The target was hemerythrin from Paenibacillus.

Target sequence: MSMPCKSQANSEIAPEAELPKLLDRLKQDHAELLQVLMDLENQASQTEREADKNHAMVSLLHLRLWTLGFKEELNRHSEWEERELFPLLNICCQGHNTLSATPTLCDLEKDHELAMNYMDTFLRAVHALKSDSEAMPMKQAASYLTYACRILIKHLEQEEKLIYPLTEQVSTDTSYFSYD

Starting antibody Fv, numbered sequentially along each chain: VH: QVQLVQSGAEVKKPGASVKVSCKASGYYIGAYDIHWVRQAPGQGLEWMGTINPKDGKPNYAQKFQGRVSMTRDTSTSTVYMELSSLRYEDTAVYYCARDNSPALIYDTLGAPGYLLYWGQGTLVTVSS VL: QSVLTQPASVSGSPGQSITISCTGTSSDVGGDYAISWYQQHPGKAPKLMIYEDSFRPSGVSSRFSGSKSGNTASLTISGLQAEDEADYYCFSEISSGIFVFGGGTKLTVL

All structures and outcomes here were computed, and none has been checked by experiment.

## Candidate 1: heavy-chain position 54

With heavy-chain K54→L, predicted binding appeared greatly diminished relative to the starting design. In CDR-H2, the lysine had formed salt bridges with target D29 and E32. Leucine keeps a greasy side chain but has no charge to offer those carboxylates. The variant could not be placed reliably on the target, so its contacts were unknown, but losing the charge pairing was the likely cause. The starting design remained the running best.

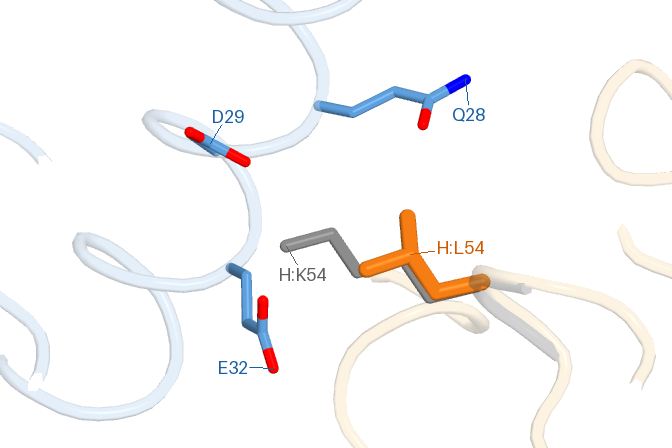
Heavy-chain K54→L overlaid on the earlier design's pose near target Q28, D29 and E32, with the old side chain gray, the new one orange and target residues blue. The close-ups each come from a single predicted structure, whose polar contacts are dashed; only those that persist from model to model count as bonds in the text.

## Candidate 2: heavy-chain positions 28, 104 and 108

Heavy-chain Y28→R + L104→F + T108→A was predicted to leave the antibody less able to bind. In CDR-H1, R28 kept the tyrosine's contact with target A31 and its backbone hydrogen bond to target Q35, but no longer lay against target E32. In CDR-H3, F104 also lost E32 while holding on to target V36, F70 and E73. T108 had only grazed target G69 and E72, and the smaller alanine made no lasting contact.

Thinner packing around target E32 may have mattered, but no single edit could be blamed. None was kept.

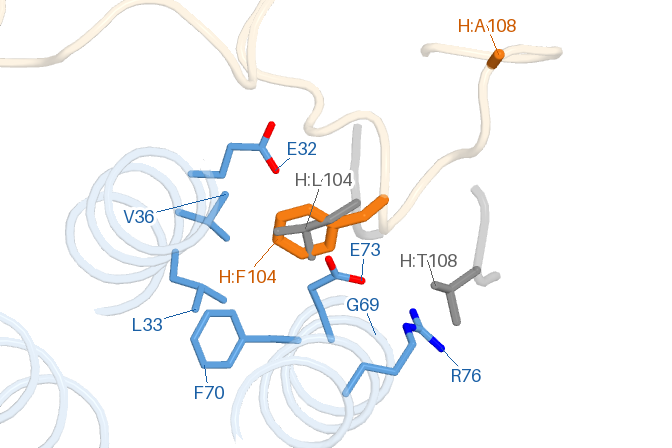
Heavy-chain L104→F + T108→A, with target E32, L33, V36, G69, F70, E73 and R76.

## Candidate 3: heavy-chain position 108

For heavy-chain T108→V, the predicted outcome was a gain of affinity. Valine is about the size of threonine, with a methyl in place of the hydroxyl, and it turned a glancing touch into proper packing against target G69. A glycine in a helix leaves a shallow patch of exposed backbone, which a compact nonpolar group probably covered better. This became the running best.

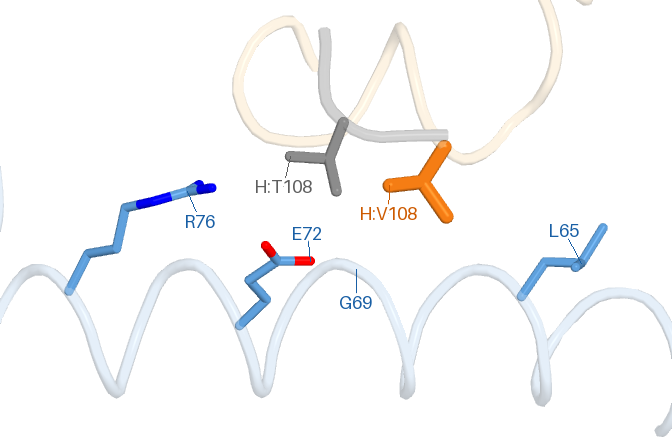
Heavy-chain T108→V, with target L65, G69, E72 and R76.

## Candidate 4: heavy-chain position 107

The modelling suggested that heavy-chain D107→R enhanced recognition of the target. The aspartate in CDR-H3 had made no consistent contact, whereas the arginine formed salt bridges with target E32 and E73. Its length and positive charge plausibly suited this acidic patch much as the lysine at heavy-chain 54 did.

Nearby, heavy-chain K54 gained packing against target Q28, and heavy-chain V108 against target E72. The running best now carried both V108 and R107.

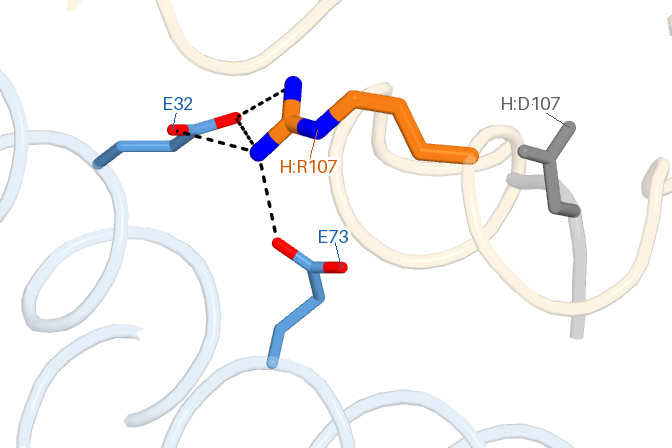
Heavy-chain D107→R near target E32 and E73, with the old binder overlaid on the new pose.

## Candidate 5: heavy-chain position 32

In the presence of heavy-chain Y32→S, predicted binding fell sharply. This CDR-H1 tyrosine had hydrogen-bonded to target D39. Serine also has a hydroxyl, but holds it much closer to the backbone, so it probably could not span the gap. The ring may also have supported the loop. No trustworthy pose emerged to settle this, and the tyrosine stayed.

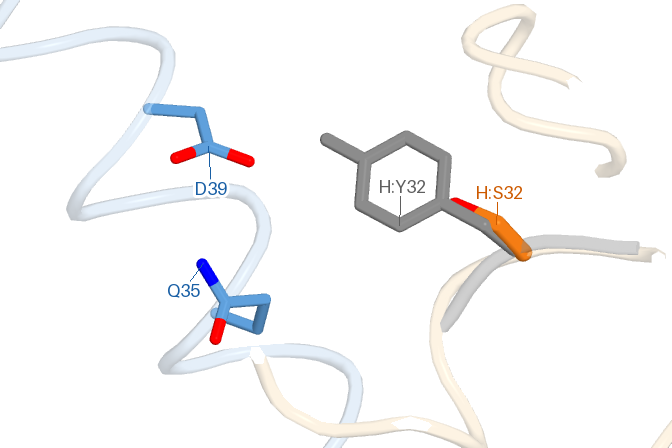
Heavy-chain Y32→S overlaid on the earlier design's pose, with target Q35 and D39.

## Candidate 6: heavy-chain positions 104 and 105, light-chain position 55

The variant with heavy-chain L104→I + I105→L + light-chain F55→Y was expected to bind less well than the running best. There, L104 had nestled among target E32, L33, V36, F70 and E73. Isoleucine, which branches closer to the backbone, gained a backbone hydrogen bond to E32 but let go of V36 and F70. L105 added target G69 and F70 to that position's contact with W66. In CDR-L2, Y55 lay against target V58 and H62 just as the phenylalanine had.

The neighbouring heavy-chain residues changed too. R107 lost its salt bridge to target E32 and sat near the like-charged target R76. V108 lost target E73, and L109 traded target G69 for W66. These disturbances may have outweighed the new contacts, and the edits were dropped.

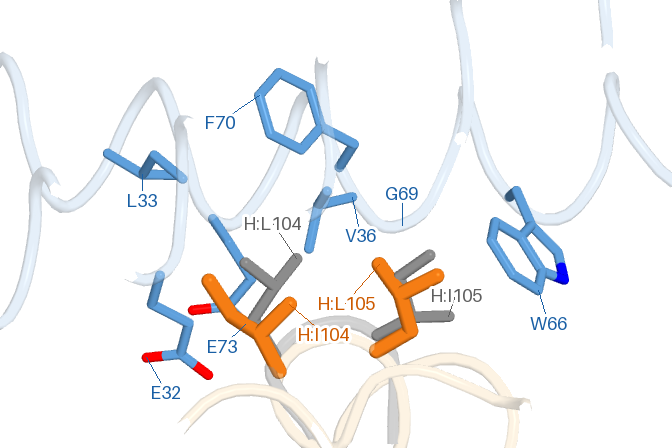
Heavy-chain L104→I + I105→L, with target E32, L33, V36, W66, G69, F70 and E73.

## Candidate 7: heavy-chain position 104

For heavy-chain L104→D, the prediction was a large loss of affinity. The antibody adopted a different pose, with D104 touching target L114 and Y118 and hydrogen-bonding to the latter. The leucine's old site combined nonpolar target L33, V36 and F70 with acidic E32 and E73. An aspartate would lose the hydrophobic packing there and face like charges, which probably explained the move. Leucine was retained.

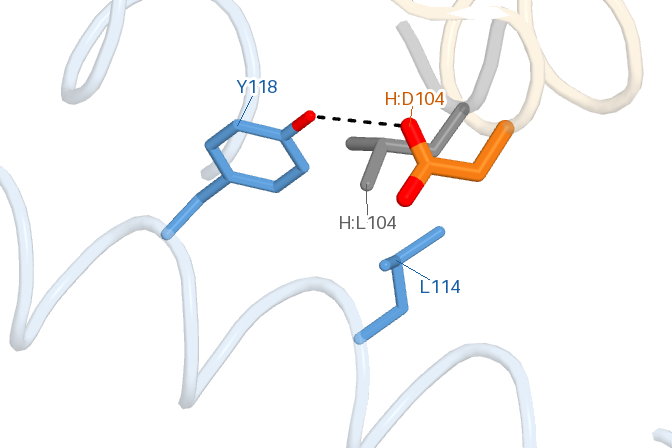
Heavy-chain L104→D near target L114 and Y118, with the old binder overlaid on the new pose.

## Candidate 8: light-chain position 96

According to the model, light-chain S96→G had essentially no effect on recognition. Neither serine nor glycine at this CDR-L3 position made a stable contact with the target. Light-chain F55 lost its packing against target H62, apparently at little cost. The running best was unchanged.

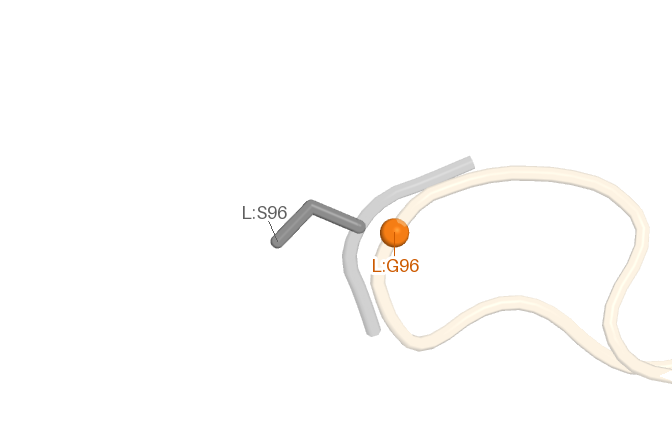
Light-chain S96→G, with no target residue close enough to be drawn.

## Candidate 9: heavy-chain positions 104 and 105, light-chain position 99

With heavy-chain L104→I + I105→L + light-chain F99→Y, modelled binding appeared diminished. Position 99 in CDR-L3 stayed clear of the target with either ring. The heavy-chain pair behaved as in candidate 6: I104 gained the backbone hydrogen bond to target E32 but lost V36 and F70, while L105 picked up G69 and F70. Heavy-chain R107 again gave up target E32 and approached R76, and heavy-chain V108 and L109 lost target E73 and G69, respectively.

The same pattern alongside two different light-chain edits pointed to the shared pair, though not to either member alone. Nothing was carried forward.

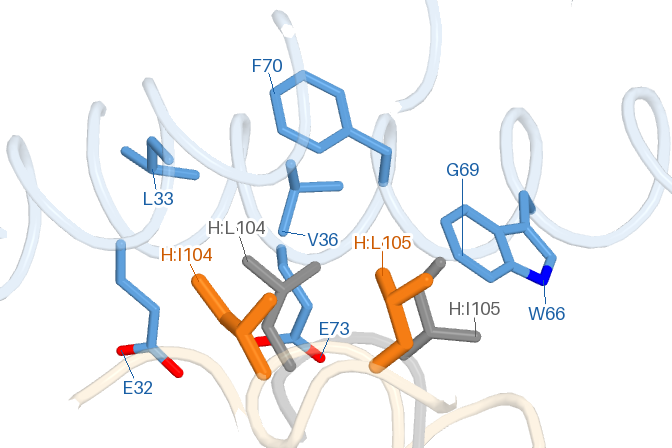
Heavy-chain L104→I + I105→L, with target E32, L33, V36, W66, G69, F70 and E73.

## Candidate 10: heavy-chain position 104

The heavy-chain L104→G variant was predicted to be far less able to bind. Without a side chain, the position lost its hold on the target and the pose shifted. Heavy-chain I105 moved from target W66 to G69 and E73, and heavy-chain Y106 came against target V36. Heavy-chain K54 lost target Q28, and heavy-chain R107 lost its salt bridge to target E32.

Glycine adds no charge, so this suggested that the leucine's bulk and shape themselves anchored the loop. That reading also fitted the aspartate, isoleucine and phenylalanine variants. The edit was discarded.

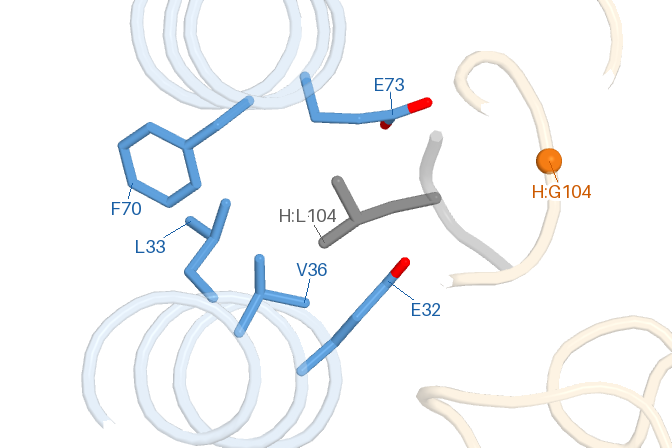
Heavy-chain L104→G, with target E32, L33, V36, F70 and E73.

## Candidate 11: heavy-chain position 116

Heavy-chain L116→D came out with a predicted loss of affinity. Neither residue, at the base of CDR-H3, made a lasting target contact. Light-chain F55 lost target H62, but that had also happened harmlessly in candidate 8, so the contacts did not explain the result. A new charge might have unsettled the loop's support. The running best kept L116.

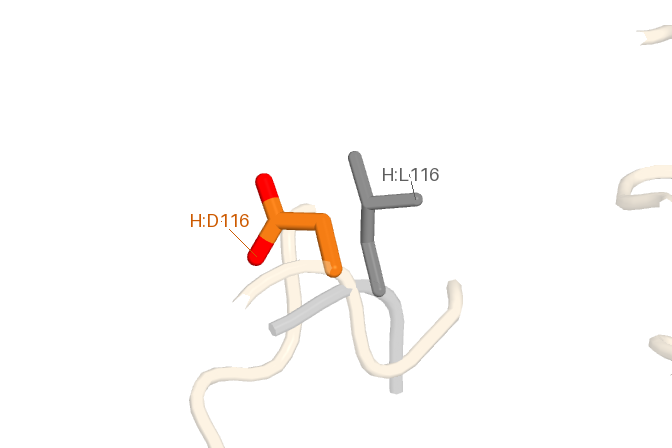
Heavy-chain L116→D, with no target residue near enough to be drawn.

## Candidate 12: heavy-chain positions 30, 101 and 105

The model indicated that heavy-chain G30→I + S101→M + I105→V improved recognition. In CDR-H1, G30 had only brushed target E32, while isoleucine packed against target Q28, A31 and E32. In CDR-H3, methionine rested on the target W66 ring that serine had scarcely reached. V105 kept W66 and added target G69.

Elsewhere in the heavy chain, Y27 gained target Q35, A111 gained target L65 and Y114 gained target H62, although Y28 lost target E32. Filling loosely covered spots with nonpolar side chains probably helped, but the credit could not be divided among the edits. All three entered the running best.

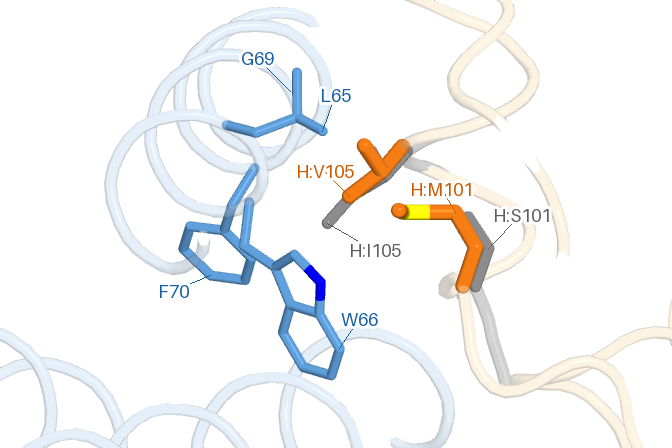
Heavy-chain S101→M + I105→V, with target L65, W66, G69 and F70.

## Candidate 13: light-chain position 56

In the presence of light-chain R56→L, predicted binding appeared about the same. The CDR-L2 arginine had only skimmed target H55, and leucine made no regular contact. So marginal an interaction seemed to contribute little, and the edit was not adopted.

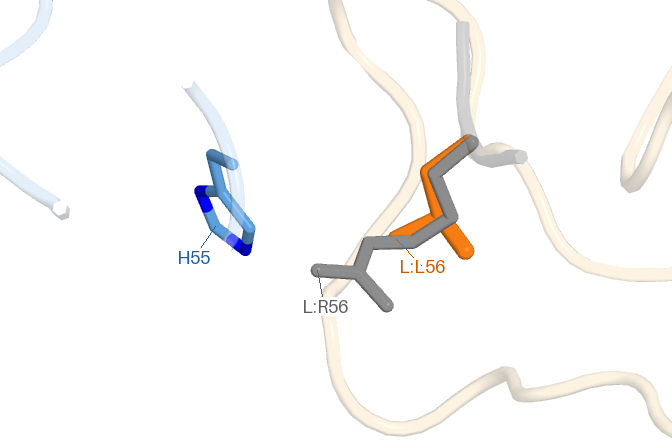
Light-chain R56→L, with target H55.

## Candidate 14: heavy-chain position 101

Heavy-chain M101→Y was expected to leave the antibody less able to bind. Tyrosine hardly touched target W66, where methionine had packed. Heavy-chain A111 and Y114 also lost their packing against target L65 and H62. A flexible methionine could presumably mould itself to the tryptophan in a way that neither a rigid ring nor the original short serine could. Methionine stayed.

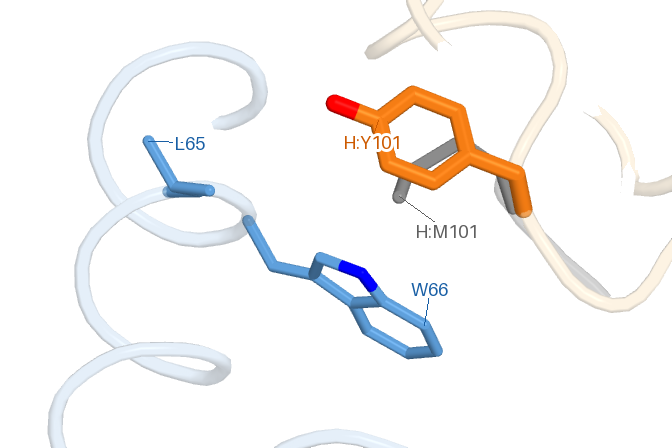
Heavy-chain M101→Y, with target L65 and W66.

## The overall best and what the predictions favored

Candidate 12 was the overall best, with a confidently modelled interface and far better predicted binding than the start. It carried heavy-chain G30→I + S101→M + I105→V + D107→R + T108→V and an unchanged light chain.

Final sequences: VH: QVQLVQSGAEVKKPGASVKVSCKASGYYIIAYDIHWVRQAPGQGLEWMGTINPKDGKPNYAQKFQGRVSMTRDTSTSTVYMELSSLRYEDTAVYYCARDNMPALVYRVLGAPGYLLYWGQGTLVTVSS VL: QSVLTQPASVSGSPGQSITISCTGTSSDVGGDYAISWYQQHPGKAPKLMIYEDSFRPSGVSSRFSGSKSGNTASLTISGLQAEDEADYYCFSEISSGIFVFGGGTKLTVL

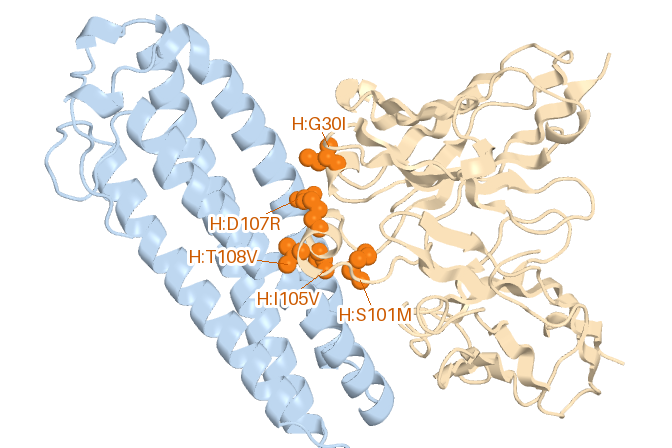
The whole final complex, with the target pale blue, the binder pale orange and side chains that differ from the start as orange spheres.

The predictions favored a heavy chain that met this helical surface with positive charge at its acidic patch: K54 for target D29 and E32, and R107 for target E32 and E73. They also favored leucine at heavy-chain 104, against target V36 and F70, and the long reach of heavy-chain Y32 to target D39.

Around those anchors, well-fitted nonpolar side chains did best. Heavy-chain V108 covered target G69, and flexible heavy-chain M101 lay on target W66. Heavy-chain I30 and V105 were supported only as part of a combination. The light chain contacted target V58 and H62 through Y51, E52 and F55, and none of its edits showed a predicted benefit.

The predictions argued against replacing heavy-chain K54 with a nonpolar residue, shortening Y32, emptying or acidifying position 104, pairing I104 with L105, or placing tyrosine at 101. They also disfavored aspartate at heavy-chain 116, even though that position made no steady contact with the target.